The starting design was a 70-residue minibinder against a MaoC-like domain-containing protein from an Alphaproteobacteria bacterium.

Target sequence: MTLNEGFPEELPPLSWTLTQEQINAYAEVAGASDPIHIDPEFAKETPLGGTIGQGFLLFAVMTEQITRGLDHPESWLSDGVLDVRFRAPARPGDRLTMRAVRTVLNQDSSGDAATYEVWCEGPDGQRLIDGTTNIPVGAFD

Starting design: MLLTFEDLKDVVENLKPLADFFKALLSLDSEDWEIVIESVDEDDEDIEVVLKFKNTKTGSSFEIRFYAEK

Folding the sequences together gives this model.
Amino acid sequence: MTLNEGFPEELPPLSWTLTQEQINAYAEVAGASDPIHIDPEFAKETPLGGTIGQGFLLFAVMTEQITRGLDHPESWLSDGVLDVRFRAPARPGDRLTMRAVRTVLNQDSSGDAATYEVWCEGPDGQRLIDGTTNIPVGAFD
Amino acid sequence: MLLTFEDLKDVVENLKPLADFFKALLSLDSEDWEIVIESVDEDDEDIEVVLKFKNTKTGSSFEIRFYAEK
């Protein structure tokens, strides 16, 4: 398998609609149950004006998008780095899309790496999370 | 920004269930992988958190670094 075949120029986007039910289910499983996430009456009175999704719920989905998009996700799991900045909250009802586009691909197998720009698009294309992920080629010739 | 503090509190208080969620989502063997908070750096403008996932049998690891404005 060539380097380009293992690291596509664009990973398949992952889209879904965030719901309060998902936020609540994540809170039960992962313990992320601050009232700003799960209590609409509390959240309504804050400057945010309503409940918001957990940041780590979105990061988890981003890692799912990355690993599902690679032919060999073990490369990312071996020494991968996801480096992202949280920009804005996701809200119940938002249609979200995780995207990843390759910005660097080294064709020399010694020290090769792939770099993707990664982001979560919210309403109107606003980026809620953005950054990069580096994927070493090391276990892969 | 209040989101960052709530996310930090969630991680510190709930690292094990958070880790178990990631392991399930990514189909990682729960016995082989451990997760640690490698660092938390906070200044007046930003919070940076580094989580590291390490495979105790192979030595493989990956990490998530995230930043948020306060």
């Amino acid at each position: 398998m060539t380097l380009n075949e293992g690291f596509p120029e664009e990973l398949p986007p992952l889209s879904w609609t965030l719901t309060q039910e998902q936020i609540n289910a994540y809170a039960e499983v992962a313990g992320a149950s601050d009232p700003i996430h799960i209590d609409p009456e509390f959240a309504k009175e804050t400057p945010l004006g309503g409940t918001i999704g957990q940041g780590f719920l979105l990061f988890a989905v981003m890692t799912e998008q990355i690993t599902r998009g690679l032919d060999h996700p073990e490369s990312w799991l071996s020494d991968g780095v996801l480096d992202v900045r949280f920009r804005a909250p996701a809200r119940p009802g938002d249609r979200l899309t995780m995207r990843a586009v390759r910005t660097v691909l080294n064709q020399d197998s010694s020290g090769d790496a792939a770099t993707y720009e990664v982001w979560c698009e919210g309403p109107d294309g606003q980026r809620l999370i953005d950054g990069t992920t580096n994927i070493p080629v090391g276990a892969f010739d | 920004m209040l989101l960052t503090f709530e996310d930090l509190k969630d991680v510190v208080e709930n690292l094990k269930p958070l880790a178990d969620f990631f392991k399930a989502l990514l189909s990682l063997d729960s016995e082989d992988w451990e997760i640690v908070i490698e660092s938390v750096d906070e200044d007046d403008e930003d919070i940076e958190v580094v989580l590291k996932f390490k495979n105790t049998k192979t030595g493989s690891s990956f990490e998530i670094r995230f930043y948020a404005e306060k």

The binder sat on the target in two ways. Its first helix laid V11, L18, F21, F22, L25 and L26 across a largely nonpolar surface that included target Y26, F56, F59, A60 and T63. Its third strand ran alongside target S78 to F86, joined by backbone hydrogen bonds from binder S61, E63, R65 and Y67. Nearby, binder D46 formed a salt bridge with target R85.

All structures and effects on binding described here were computed, and none was measured in a laboratory. Each design was made from, and compared with, the working design, meaning the best one up to that point.

## Design 1: P17→V

In the model, P17→V appeared to leave the binder far worse at binding the target. Proline in the binder helix had touched target A30, and valine reached both V29 and A30. Neighboring contacts shifted, with binder F21 gaining target L57 while F22 lost target F56 and L25 lost target E64. Proline usually disturbs a helix, but here it may have helped set a shape that fitted.

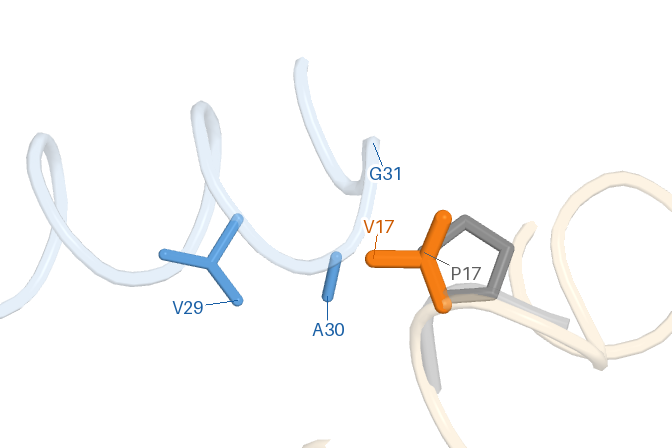
P17→V near target V29, A30 and G31, with the old side chain gray, the new one orange and target residues blue. Only one of the repeated predictions is pictured each time, with dashes for its possible hydrogen bonds; the discussion ignores those that don't recur across predictions.

## Design 2: E6→D/F21→T/L28→T

Where E6→D/F21→T/L28→T was made, predicted affinity fell steeply. Binder E6 had lain by target D34 and I36, F21 against Y26, V29 and A60, and L28 against L77. The variant could not be placed reliably on the target. Replacing two large nonpolar side chains with threonine was a plausible cause, though no single substitution could be blamed.

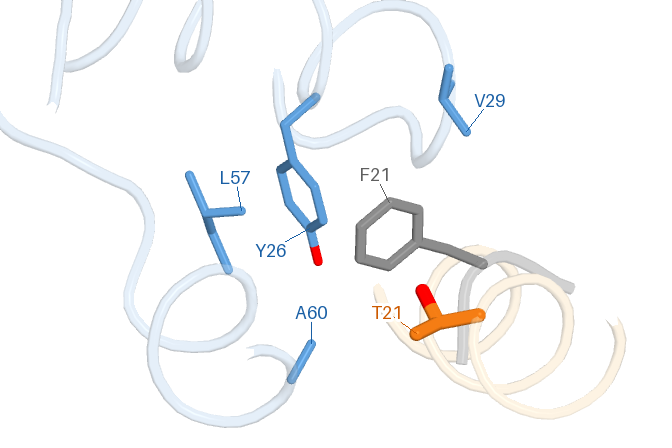
F21→T laid onto the earlier design's pose, with target Y26, V29, L57 and A60.

## Design 3: F22→V

Summed up briefly, the prediction for F22→V was far worse binding. The binder's phenylalanine had rested on F56, F59 and A60 of a target helix, and with valine no dependable arrangement of the complex emerged. The short, branched side chain probably could not fill the space beside those target rings.

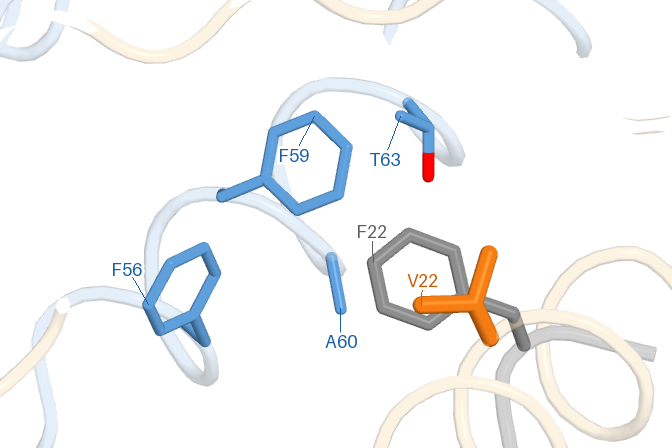
F22→V with target F56, F59, A60 and T63.

## Design 4: F21→V/S60→T/F66→Y

Our calculations indicated that F21→V/S60→T/F66→Y strongly disfavored complex formation. Binder V21 kept target Y26 and V29 but no longer reached A60, and T60 stayed against target S78. Binder Y66 added target V84 to its contacts, while neighboring Y67 lost its backbone hydrogen bond to target F86. Either the thinner helix packing or the shortened strand pairing could have contributed.

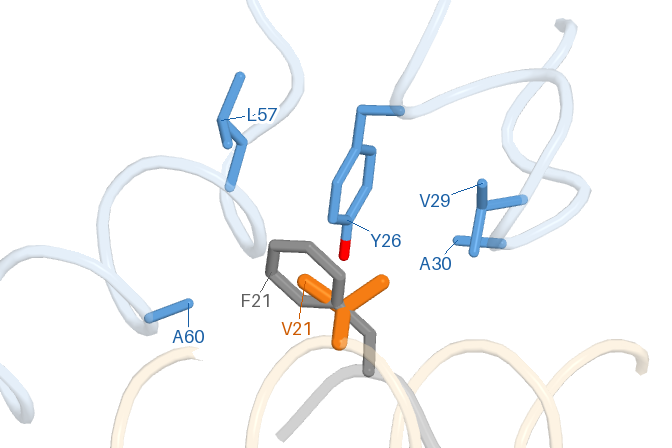
F21→V with target Y26, V29, A30, L57 and A60.

## Design 5: F21→L

When it came to F21→L, modelled binding got worse. Phenylalanine had spanned target Y26, V29 and A60, whereas leucine met only Y26. Farther off, binder L3 and D7 also lost contacts. Since leucine is also nonpolar, the position seemed to need the ring's breadth to bridge the two target helices.

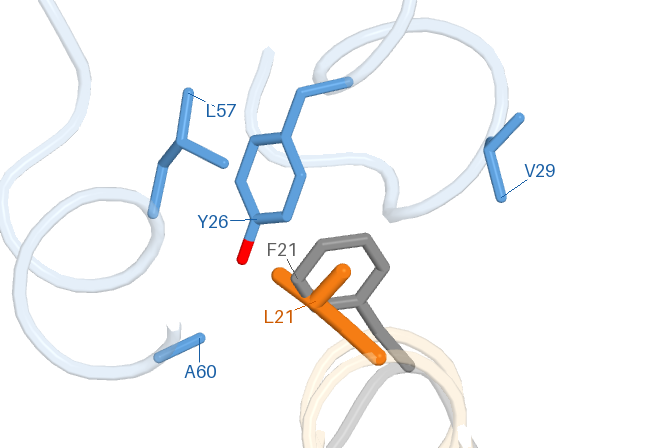
F21→L with target Y26, V29, L57 and A60.

## Design 6: S60→F/F62→W/I64→V

As modelled, S60→F/F62→W/I64→V left the binder much poorer at binding. All three sat in the binder's pairing strand, where S60 had met target S78, F62 had met W76, L77 and G80, and I64 had met L82. The variant's placement was too uncertain to read new contacts. Added bulk at 60 and 62, or lost bulk at 64, may have spoiled the strand's fit.

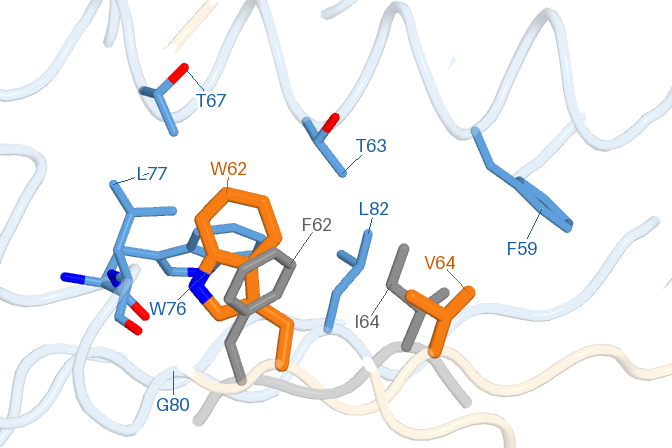
F62→W and I64→V laid onto the earlier design's pose, with target residues including W76, L77, G80 and L82.

## Design 7: L28→K

With L28→K in place, computed affinity dropped sharply. Leucine in this binder loop had leaned on target L77, and lysine found no lasting partner. Binder N14 also lost its hydrogen bond to the backbone of target G31, and L3 left target I52 and P89. A charged side chain was presumably a poor cover for the target's leucine.

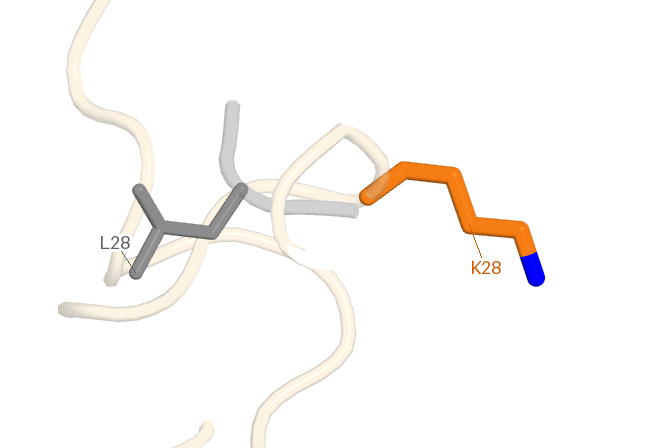
L28→K with the old binder laid onto the new pose and no target residue close enough to draw.

## Design 8: P17→I/F22→L/L51→K

In short, P17→I/F22→L/L51→K was predicted to bind far worse. Binder P17 had touched target A30, while F22 and L51 both bore on target F56. No trustworthy complex was obtained. Removing a ring and adding a charge beside the same nonpolar residue may have been costly, but neither effect could be separated from the proline substitution.

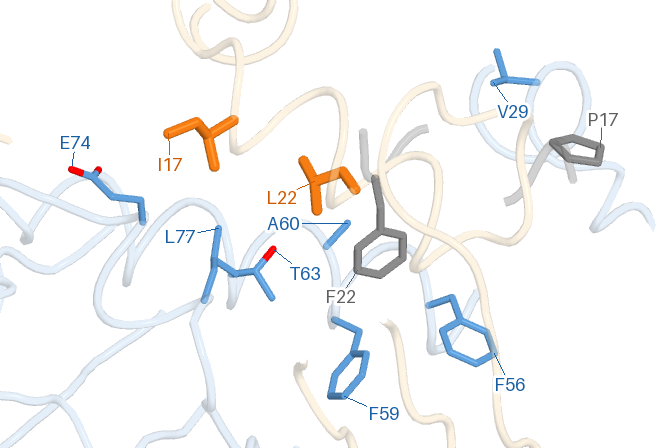
F22→L and P17→I with target residues including V29, F56, F59, A60 and T63.

## Design 9: Y67→T

The calculations indicated that Y67→T favored complex formation, and this became the working design. Like tyrosine, binder T67 made backbone hydrogen bonds with target V84 and F86 and lay against R85, so the contacts did not explain the gain. Threonine's general preference for β-strands may have steadied the pairing.

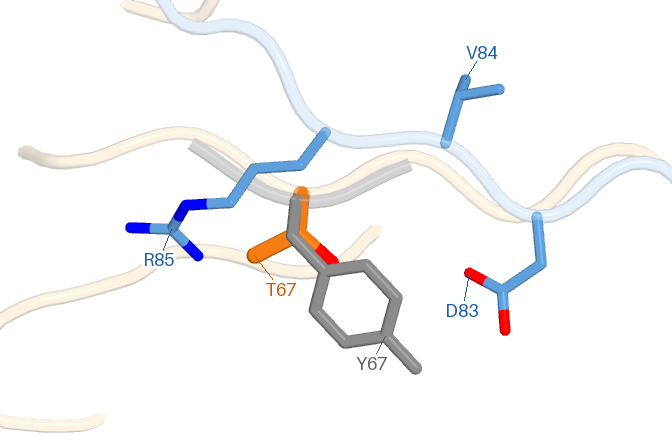
Y67→T with target D83, V84 and R85.

## Design 10: S60→K

As for S60→K, predicted binding stayed about where it was. Lysine touched target S78 as serine had, although binder S61 lost its backbone hydrogen bond to that residue. The end of the strand seemed to have room for a long side chain without profiting from it, and the substitution was not kept.

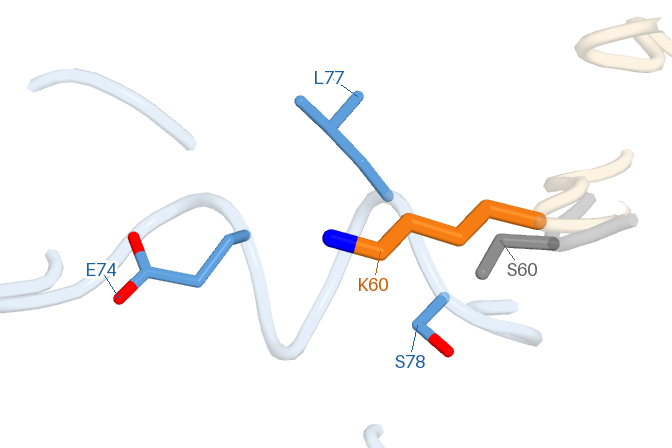
S60→K with target E74, L77 and S78.

## Design 11: T4→E/D7→E/L18→K

In the model, T4→E/D7→E/L18→K appeared to make the binder better at binding, and all three substitutions joined Y67→T in the working design. Binder positions 4 and 7 had no persistent target contact on either side of this comparison. K18 retained leucine's contact with target F56 and added both packing and a hydrogen bond to the backbone at target A30. Binder F22 gained target T63, while N14 lost its hydrogen bond to target G31 and E6 lost contact with the like-charged target D34.

Lysine can lay its carbon chain against a ring while its amine reaches a carbonyl. That was a plausible source of the gain, but L18→K was never tested alone.

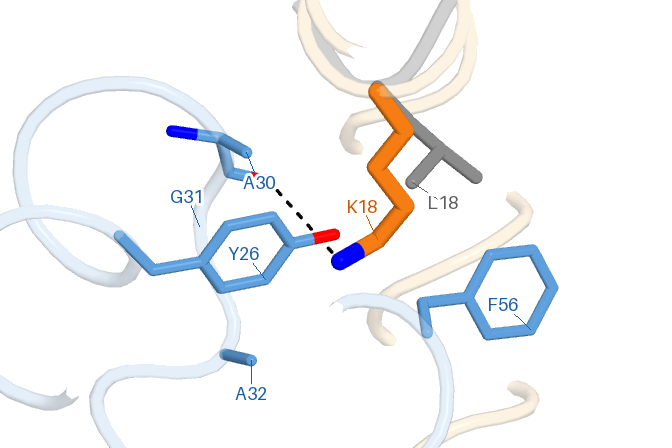
L18→K with target Y26, A30, G31, A32 and F56.

## Design 12: L25→R/F62→L/F66→I

Where L25→R/F62→L/F66→I was made, expected affinity was roughly preserved, and the working design stood. Binder R25 traded contacts with target A60 and V61 for a salt bridge to E64. L62 kept the phenylalanine's partners and added a backbone hydrogen bond with target L77, while I66 held target F56 and F59 and also reached V84 and F86. Losses elsewhere, including binder L26 from target T67 and binder L28 from target L77, may have offset the gains.

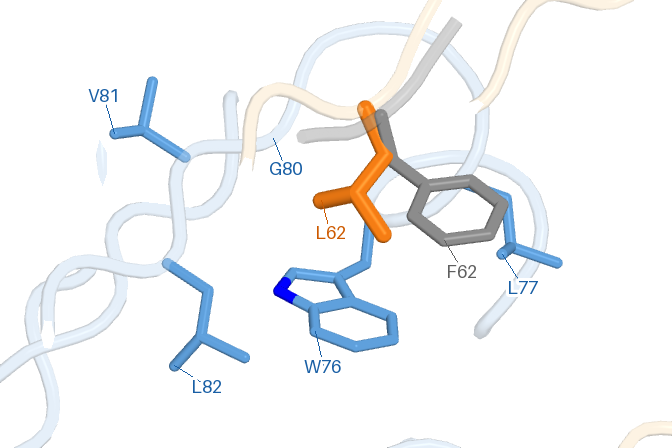
F62→L with target W76, L77, G80, V81 and L82.

## Design 13: F22→L

Put briefly, the computed outcome for F22→L was far worse binding. Leucine stayed on target F56 and A60 but lost F59 and T63, and binder F21 lost target L57. New contacts from binder L3 and E7 did not compensate. Together with the valine result, this suggested that the site needed the size and flat face of the ring.

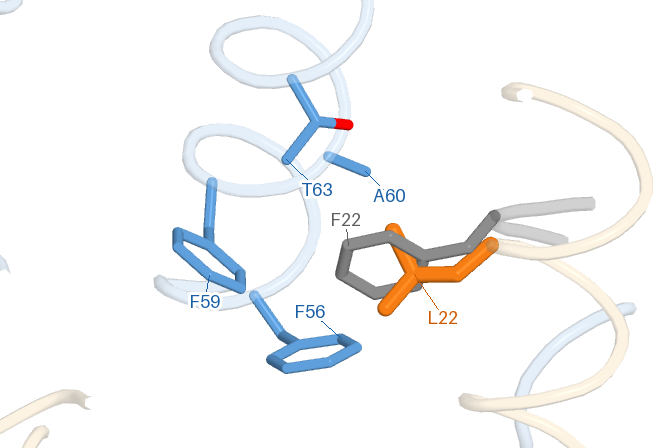
F22→L with target F56, F59, A60 and T63.

## Design 14: D46→W

Our calculations showed D46→W heavily disfavoring the complex. Aspartate on the binder's second strand had paired with the positive charge of target R85, whereas tryptophan settled against nothing on the target. No other contact changed, which pointed to the lost salt bridge as the likely cause.

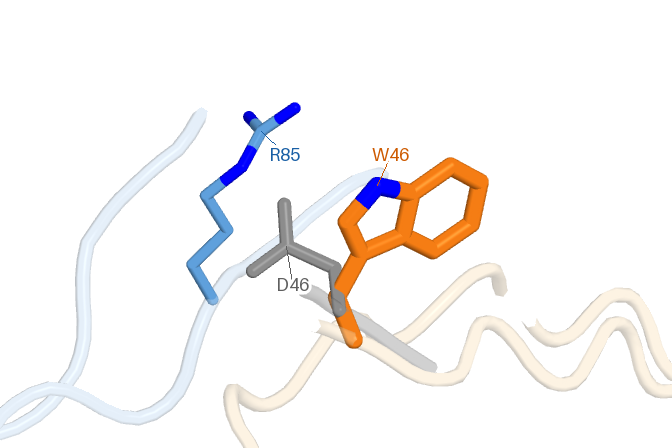
D46→W with target R85.

## Design 15: S61→A

When it came to S61→A, modelled binding was essentially unchanged, and serine was retained. Alanine made the same backbone hydrogen bonds with target S78 and D79, and binder L3 picked up target F86. Position 61 worked through its main chain, which probably explained why the hydroxyl was dispensable.

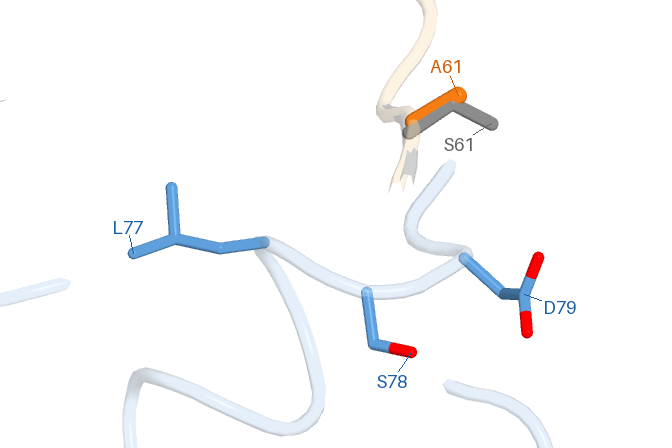
S61→A with target L77, S78 and D79.

## Design 16: D10→S

In the prediction, D10→S left the binder worse at binding. Aspartate in the binder helix had rested against A32 in a target loop, and serine made no lasting contact. Binder L51 also lost target F56, although L8 gained it. Serine may have been too short to reach the loop, but an effect of removing the charge could not be excluded.

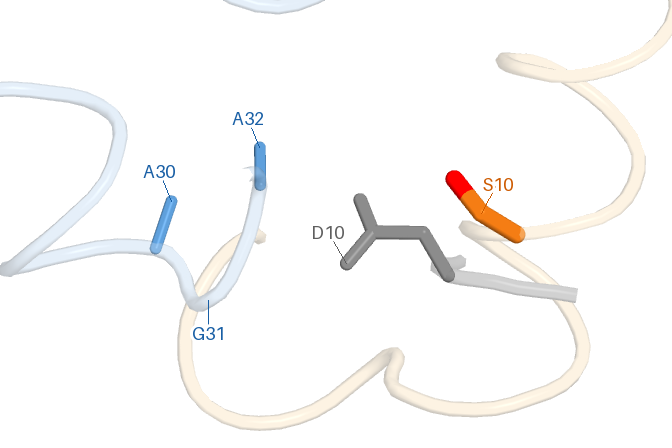
D10→S with target A30, G31 and A32.

## Design 17: S60→K

Where S60→K was made again, now on the later working design, predicted affinity held about level. This time lysine formed a salt bridge with target D79 as well as touching S78, but binder S61 again lost its backbone hydrogen bond to target S78. The two changes may have cancelled, and the substitution was not carried forward.

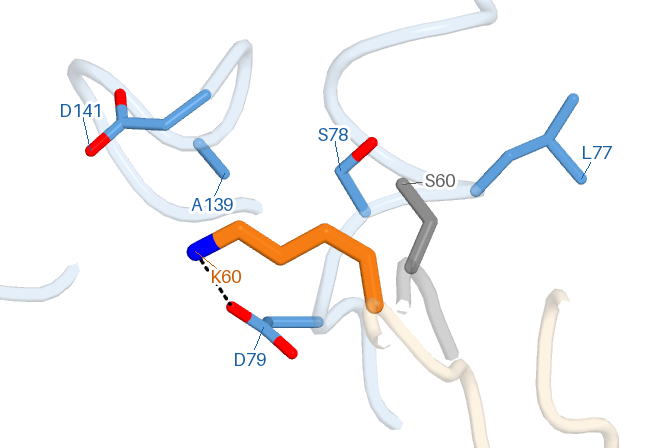
S60→K with target L77, S78, D79, A139 and D141.

## Design 18: F62→S

In two words, predicted binding with F62→S was far worse. Serine hydrogen-bonded to the backbone of target L77 and still touched L77 and G80, but it lost W76. Binder S61 also lost its backbone bond with target D79. Leucine had kept the W76 contact in design 12, so the position seemed to need nonpolar bulk, though not necessarily a ring.

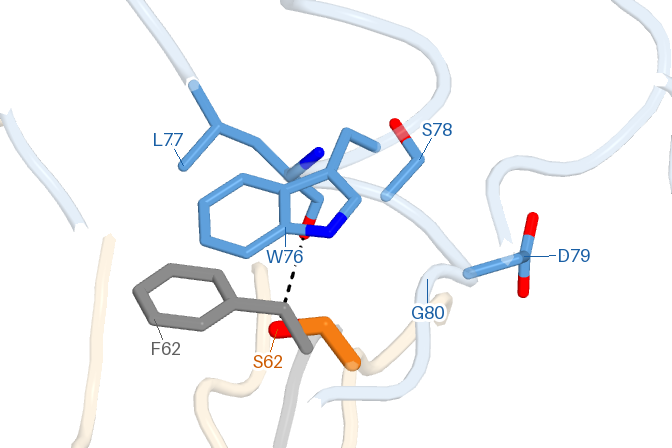
F62→S with target W76, L77, S78, D79 and G80.

## Design 19: L3→S/E4→T/E7→K

The calculations indicated that L3→S/E4→T/E7→K strongly disfavored complex formation. None of these binder residues had held a steady target contact in the working design. Afterward S3 still had none, while T4 only grazed target F86 and K7 brushed target H37. Binder F66 lost target F56, suggesting an indirect shift, but contacts at the substituted positions did not account for so large a drop.

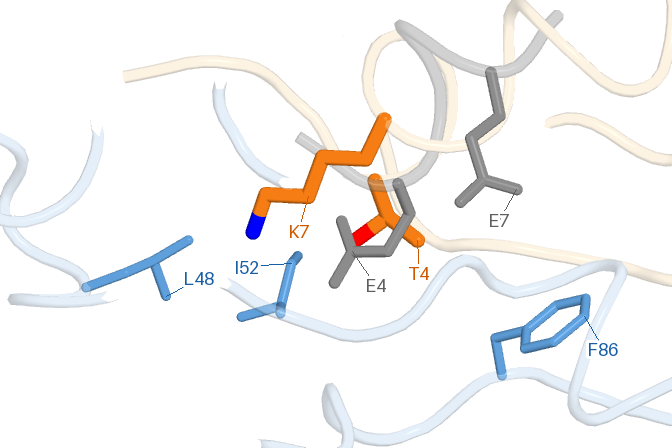
E7→K and E4→T with the old binder laid onto the new pose, near target L48, I52 and F86.

## The final design

The best overall was design 11, which carried T4→E/D7→E/L18→K/Y67→T. It was predicted to bind far better than the starting design, and its interface was modelled with confidence.

Final sequence: MLLEFEELKDVVENLKPKADFFKALLSLDSEDWEIVIESVDEDDEDIEVVLKFKNTKTGSSFEIRFTAEK

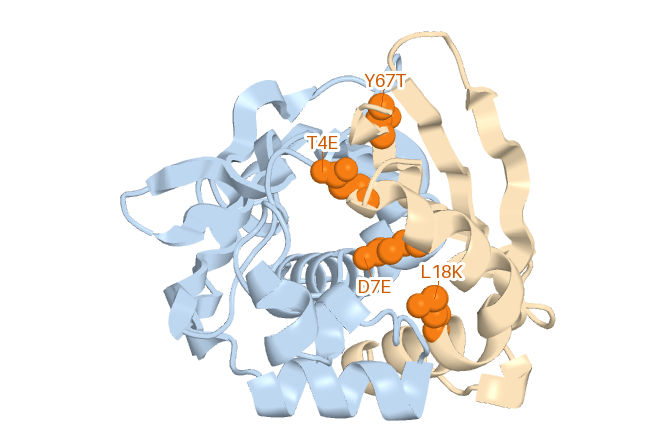
The whole final complex, with the target pale blue, the binder pale orange and side chains that differ from the start as orange spheres.

## What this target wanted

The predictions favored a binder helix that covered the nonpolar surface around target F56 and A60, with phenylalanine at binder positions 21 and 22. Even leucine fell short at both. They also favored proline over valine at 17, aspartate over serine at 10, and leucine over lysine at 28, opposite target L77. Lysine at 18, reaching the backbone of target A30, belonged to a favorable set with glutamates at 4 and 7.

Along the binder's third strand, the predictions favored backbone pairing with target S78 to F86, threonine over tyrosine at 67, and a large nonpolar side chain at 62 against target W76. Binder position 60 tolerated lysine and 61 tolerated alanine. Aspartate at binder 46, facing target R85, was worth keeping, whereas designs that added salt bridges to target E64 or D79 brought no net gain.

The changes to avoid, on these predictions, were shrinking the helix phenylalanines, putting polar side chains at binder 28 or 62, and removing the acidic partner of target R85. The binder's N-terminal end also called for caution, since substituting positions 3, 4 and 7 together was costly even though they had no steady contact with the target.